# Mutating a minibinder against a FeoA family protein

The methionine that begins the target's chain lay in a loop at the heart of the binding site, offering both a flexible, nonpolar side chain and a backbone able to form hydrogen bonds. The target was a FeoA family protein from Eubacteriales, and the binder was a helical minibinder of 77 residues. All structures and outcomes described here were computed by a model, not measured in experiments.

Target sequence: MPISMGMVGSSYTIKKVSGNSDVRSHLHSMGFNEGTSVKLITQLNGDVIVHVKESRVAINKEQARHILV

Starting binder: MSLQEIVEDMRKQFFELLVLRLGGPSKKKQRKIKKELKKEWKKIVKEAKKEPNDDAFLDYVIDKAMEAFDRILRKFR

Here is the predicted structure of the unmutated complex.
């Protein structure tokens, strides 16, 4: 499921990063890789703030839908 | 994980989320929700197979699955 469908406060393991090559490259550069743990901090209308690799990262809905947990 | 495994896993996750969001509905209601979700999923995957590549397939599934989630949530609220 997209990380934006998750429960706030829960941690998930990334199963796939989807999208075109530009989207995938951008998400990978921010630390979103298959097998990486992410914690959902907040969600609003598909936009998310997550904790990944000890950093807090804000992702808009168009990119967040490509982080499948 | 294969594309099919990702999509099937997503259906199961959406069912668990519906149960949670509806406040732990009765077993009878959960059966109706599961049946409705499986029905929508079958239609979504069938249409998604018309997409030209794996990225487009998965994008279609994500989009339509989120729409179906909202419809089912409202129906059983």
């Amino acid at each position: 499921m997209p990380i934006s469908m998750g429960m706030v406060g829960s941690s998930y393991t990334i199963k796939k990063v989807s999208g075109n090559s530009d989207v995938r490259s951008h998400l990978h550069s921010m630390g979103f890789n298959e097998g990486t743990s992410v914690k959902l901090i907040t969600q609003l209308n598909g936009d998310v703030i997550v904790h990944v690799k000890e950093s807090r990262v804000a992702i808009n809905k168009e990119q967040a839908r490509h982080i499948l947990v | 994980m294969s594309l099919q495994e990702i999509v099937e896993d997503m259906r199961k996750q959406f069912f668990e989320l519906l149960v949670l969001r509806l406040g732990g509905p009765s077993k009878k209601k959960q059966r109706k929700i599961k049946k409705e979700l499986k029905k929508e999923w079958k239609k979504i995957v069938k249409e998604a197979k018309k997409e030209p590549n794996d990225d487009a397939f998965l994008d279609y599934v994500i989009d339509k699955a989120m729409e179906a989630f909202d419809r089912i949530l409202r129906k059983f609220r």

The binder's first helix lay against target Met1, Pro2, Met5 and Met7 and reached Lys15, Lys16 and Val69. Its third helix met target Met5, Lys16, Gly19, Arg24, Arg65 and Leu68. Each variant was made from, and compared with, the best design so far, called the parent sequence.

Variant 1. I6Y/D55S ranked about level with the parent sequence, which was kept. In the first helix, Ile6 had rested against target Lys16, while tyrosine also reached Lys15 and Leu68 and hydrogen-bonded to the Met1 backbone. In the third helix, Ser55 traded the aspartate's salt bridge with target Arg24 for a hydrogen bond to the Gly19 backbone. Gains and losses may have cancelled.

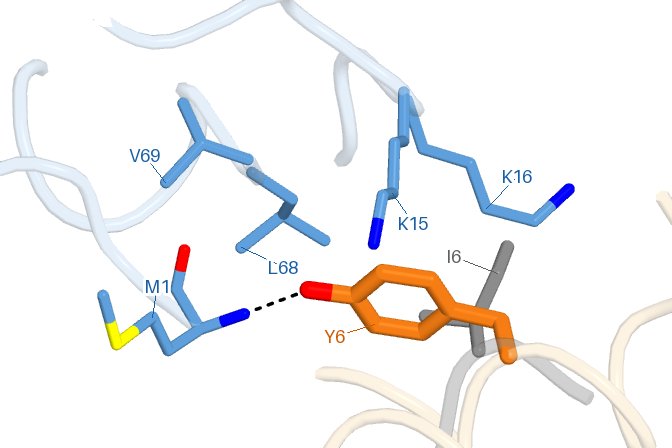
I6Y, with the old side chain in gray, the new one in orange, and target Met1, Lys15, Lys16, Leu68 and Val69 in blue. Dashes in these pictures mark polar contacts in a single prediction; the text counts only contacts that most of the models share.

Variant 2. With Q13Y/I62K, predicted affinity fell sharply. Gln13, in the first helix, had hydrogen-bonded to the backbone of target Met1 and Val69, and Ile62, in the third, had packed against target Arg65 and Leu68. The model could not place the variant reliably. Losing the glutamine amide or bringing a positive charge near an arginine could each have been responsible.

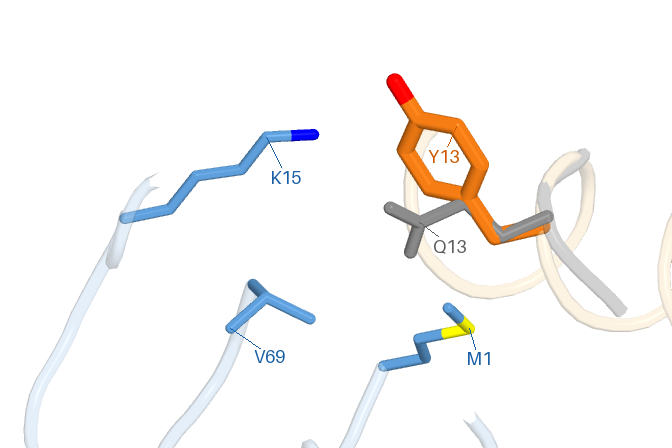
Q13Y, laid onto the earlier design's pose, with target Met1, Lys15 and Val69.

Variant 3. M10K/F14W was far less likely to bind, by the model. Both original first-helix residues had touched target Met1, with Phe14 also covering Pro2 and Met5. No dependable binding arrangement emerged, perhaps because this nonpolar patch accommodated a charge or a larger ring poorly.

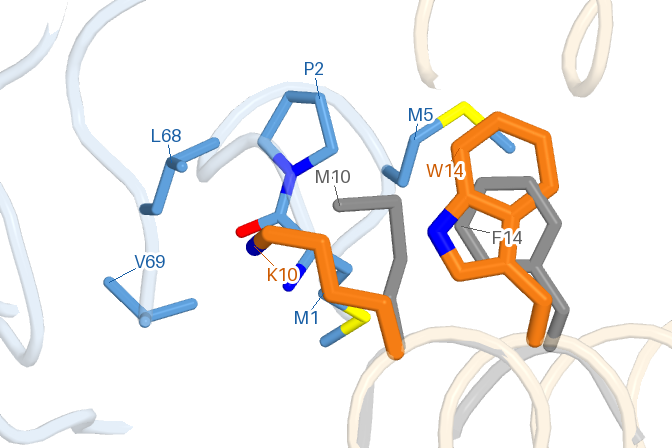
M10K and F14W beside target Met1, Pro2, Met5, Leu68 and Val69.

Variant 4. V45I/F57Y ranked far better and became the parent sequence. Neither position, in the second and third helices respectively, touched the target consistently before or after. Elsewhere, binder Leu58 gained contact with target Ser18, while binder Met10 and Leu20 loosened their packing and Asp59 lost a backbone hydrogen bond. These contacts did not explain the gain, although a better-supported binder fold was one possibility.

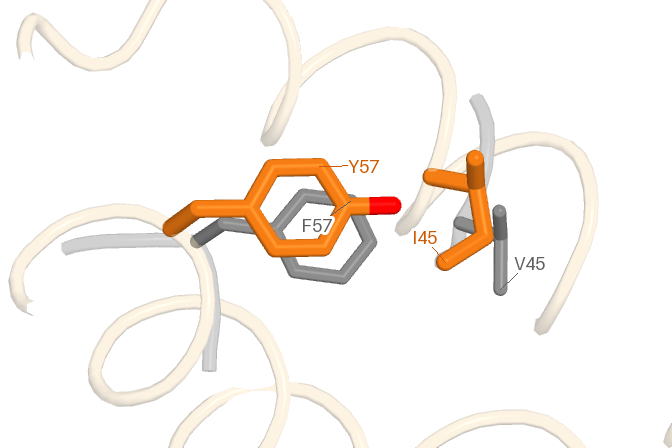
V45I and F57Y, with no target residue near enough to be drawn.

Variant 5. D9Q/D59T brought a large fall in predicted affinity. Binder Asp9 and Asp59 had formed salt bridges with target Lys15 and Arg65, respectively. Gln9 still touched and hydrogen-bonded to the lysine, but Thr59 only grazed target Gly19 and His66. Neutral polar groups apparently could not replace charge pairing at one or both sites.

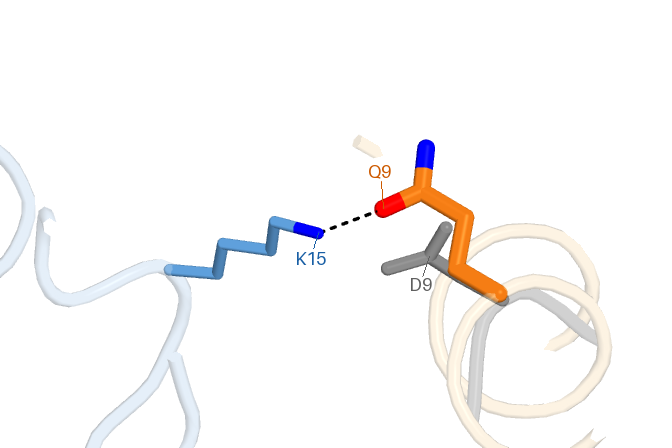
D9Q next to target Lys15.

Variant 6. F14M/L20P left the ranking essentially unchanged and was not carried forward. Met14 kept contact with target Met5 but gave up Met1 and Pro2, and Pro20 lost the leucine's faint touch on target Met7. Binder Arg21 gained a hydrogen bond to the target Met5 backbone, while Asp55 lost its salt bridge. Proline usually strains a helix, yet the pair showed no net cost.

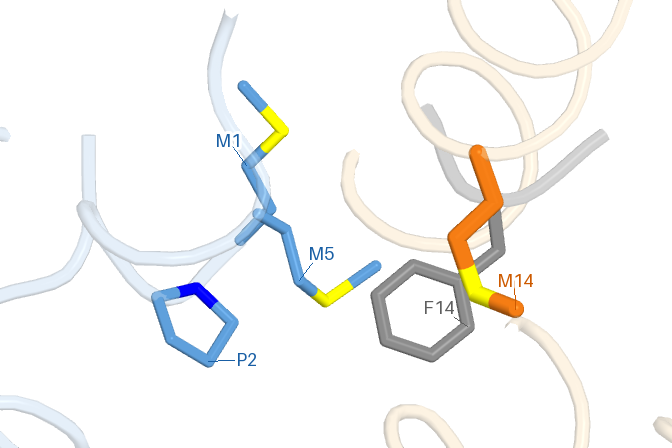
F14M with target Met1, Pro2 and Met5.

Variant 7. Q13W/D59Y ranked far worse, and the model found no convincing complex. Bulky rings replaced both the amide that had bonded to the target backbone and the carboxylate that had paired with target Arg65. Either crowding or the loss of those polar partners could have accounted for the result.

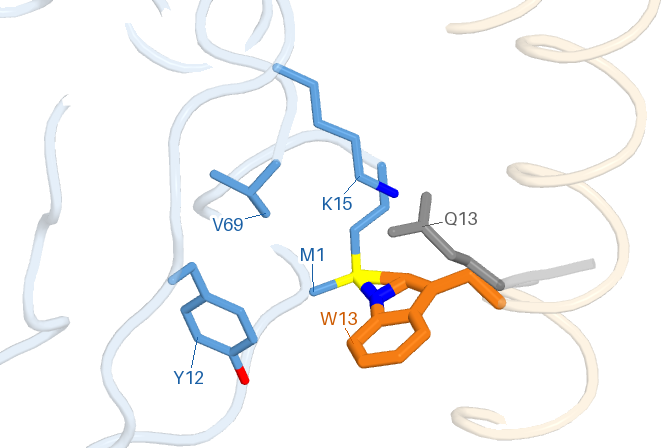
Q13W among target Met1, Tyr12, Lys15 and Val69.

Variant 8. The model rated M10F/Q13N much less likely to bind. Binder Met10 had only brushed target Met1 and Leu68, and the variant's placement was too uncertain to assign new contacts. Asparagine keeps glutamine's amide but is one carbon shorter, so it may have fallen short of the target backbone. The added phenylalanine could also have interfered.

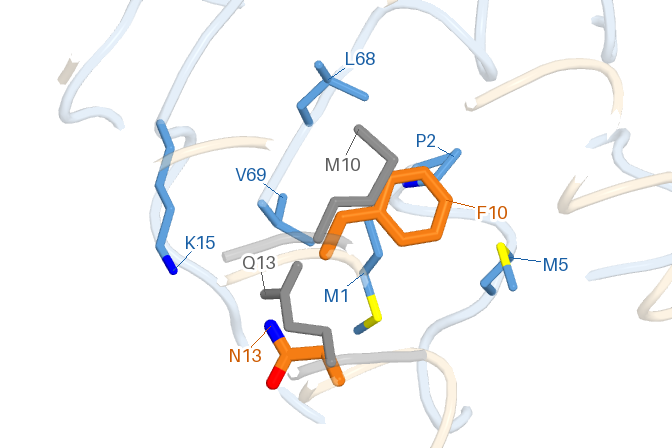
M10F and Q13N with target Met1, Pro2, Met5, Lys15, Leu68 and Val69.

Variant 9. For K38E/D55V, predicted affinity rose, and this became the parent sequence. Val55 stayed against target Gly19 but gave up the salt bridge with Arg24, suggesting that this pairing was dispensable. Position 38, in the second helix, had no lasting target contact in either form. Binder Leu20 regained target Met7, and Arg21 hydrogen-bonded to the target Met5 backbone. Neither mutation could be credited alone.

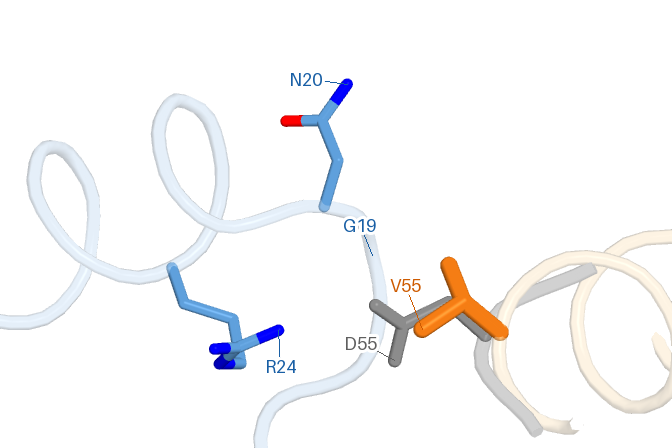
D55V near target Gly19, Asn20 and Arg24.

Variant 10. Q13L/L20V ranked far below the parent sequence, with no trustworthy placement on the target. Leucine is close to glutamine in size, but its side chain cannot hydrogen-bond, a plausible drawback opposite the backbone of target Met1 and Val69. Shortening binder Leu20 may also have cost its packing against target Met7.

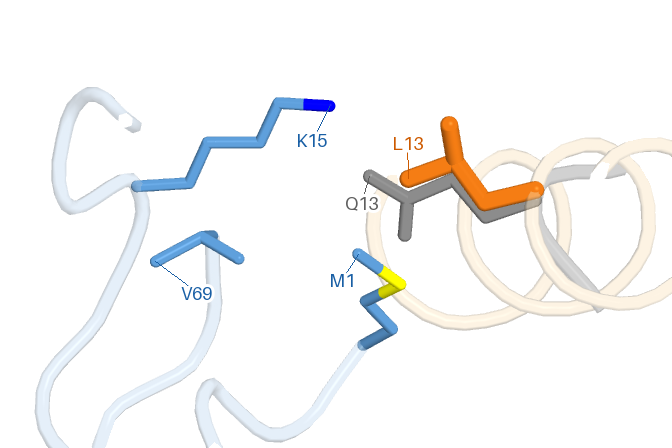
Q13L beside target Met1, Lys15 and Val69.

Variant 11. Q13Y/D59N lowered predicted affinity steeply. In the parent sequence, Asp59 had held target Arg65 through both a salt bridge and a backbone hydrogen bond. Asparagine preserved its shape but removed the charge, while tyrosine again displaced the amide at binder position 13. The modelled complex was too uncertain to show which loss mattered more.

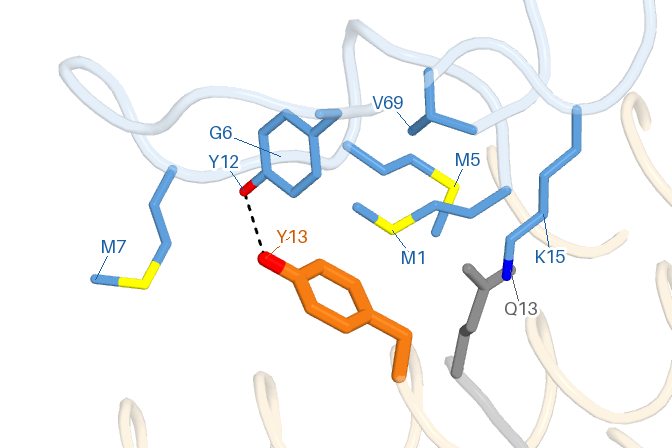
Q13Y with target Met1, Met5, Gly6, Met7, Tyr12, Lys15 and Val69.

Variant 12. Q13M/F69Q was, by the model, far less likely to bind, and it had no well-defined binding position. Methionine offered length and flexibility without glutamine's hydrogen bonds. In the third helix, a polar amide replaced the Phe69 ring that had lain against target Met5. Each mutation plausibly mismatched the surface it faced.

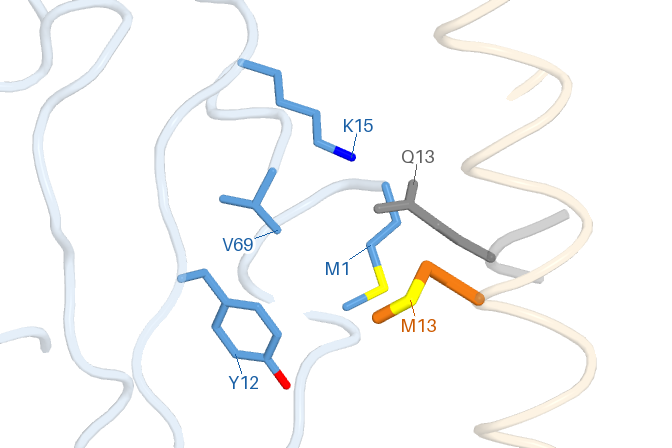
Q13M near target Met1, Tyr12, Lys15 and Val69.

Variant 13. Q13V/F69Y ranked much worse, and its contacts could not be read reliably. This time binder position 69 kept an aromatic ring, while position 13 became short and nonpolar. Losing the bonds to the target backbone seemed the likelier cause, although a new hydroxyl near target Met5 could have contributed.

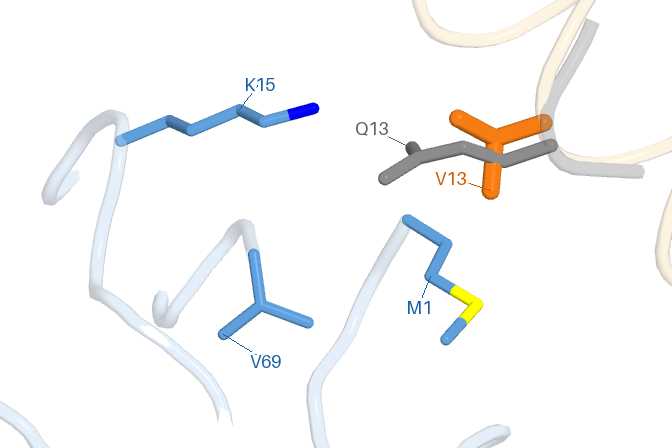
Q13V alongside target Met1, Lys15 and Val69.

Variant 14. With V55Q/L58Q, predicted affinity dropped a long way. Gln55 still touched target Gly19, but where Leu58 had packed against target Lys16, Ser18 and Leu68, Gln58 merely skimmed Lys16. Packing also shifted elsewhere along both contacting helices. The loss of a nonpolar anchor at position 58 was a reasonable explanation.

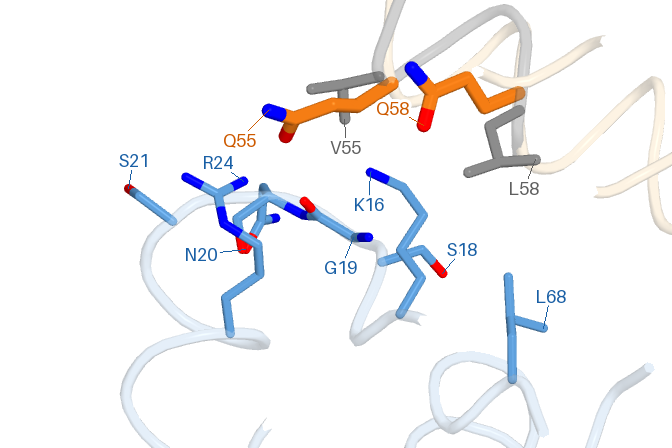
V55Q and L58Q with target Lys16, Ser18, Gly19, Asn20, Ser21, Arg24 and Leu68.

Variant 15. F14V/M66I made little difference to predicted affinity, so the parent sequence stayed. Val14 hardly reached target Met5 and lost Met1 and Pro2, while Ile66, in the third helix, covered target Pro2 and Met5 as methionine had. Binder Leu17 and Arg21 gained packing against target Met7, possibly compensating for the missing ring.

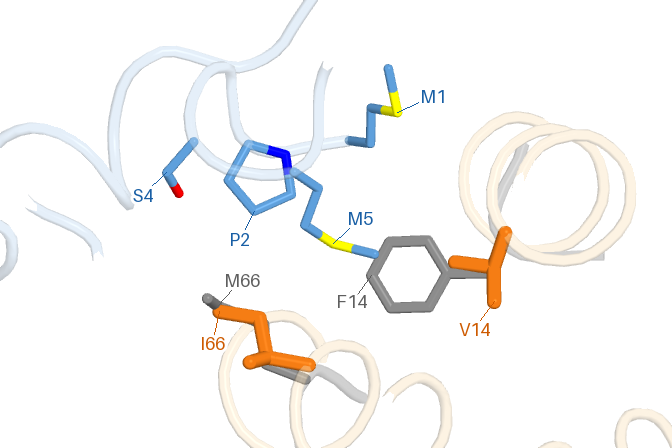
F14V and M66I beside target Met1, Pro2, Ser4 and Met5.

Variant 16. V55A/D63E ranked worse. The smaller Ala55 lost the valine's contact with target Gly19. In the same helix, Asp63 had formed a salt bridge with target Arg65, whereas the longer glutamate scarcely touched it, and binder Ile62 also lost contact with that arginine. Side-chain reach may have mattered at either position, even with charge preserved.

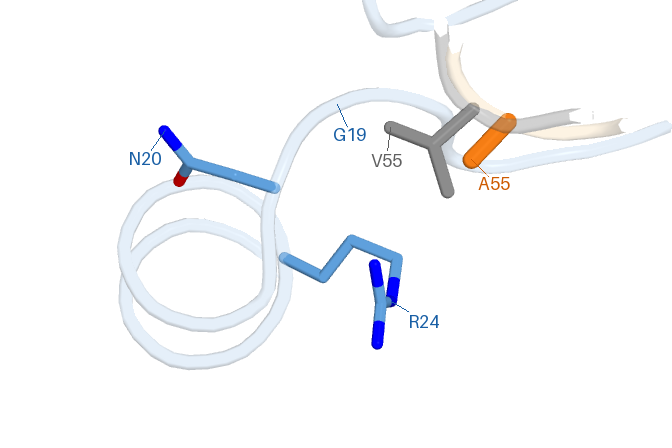
V55A with target Gly19, Asn20 and Arg24.

The best design overall was variant 9, which carried K38E/V45I/D55V/F57Y. It ranked far better than the starting binder, and its interface was predicted with confidence.

Final binder: MSLQEIVEDMRKQFFELLVLRLGGPSKKKQRKIKKELEKEWKKIIKEAKKEPNDVAYLDYVIDKAMEAFDRILRKFR

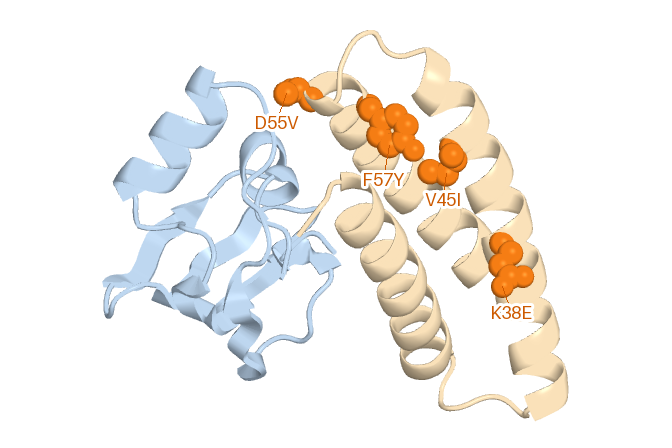
The final complex, with the target in pale blue, the binder in pale orange and side chains that differ from the start as orange spheres.

The predictions favored a binder with glutamine at position 13, hydrogen-bonded to the backbone of target Met1 and Val69. Every replacement ranked far worse, though each came with a second mutation. They also favored aspartates at binder position 9, opposite target Lys15, and at 59 and 63, opposite target Arg65.

Around these polar contacts, the favored design used nonpolar side chains: binder Leu58 and Ile62 over target Leu68, Val55 against target Gly19, and Leu17, Met66 and Phe69 around target Met5. Binder position 14 tolerated smaller nonpolar residues, and the Ile45/Tyr57 pair was worth keeping despite making no steady target contact. As far as paired mutations could show, the changes to avoid were replacing Gln13, neutralizing the aspartates facing target Lys15 and Arg65, and putting charged or polar groups into the nonpolar contacts.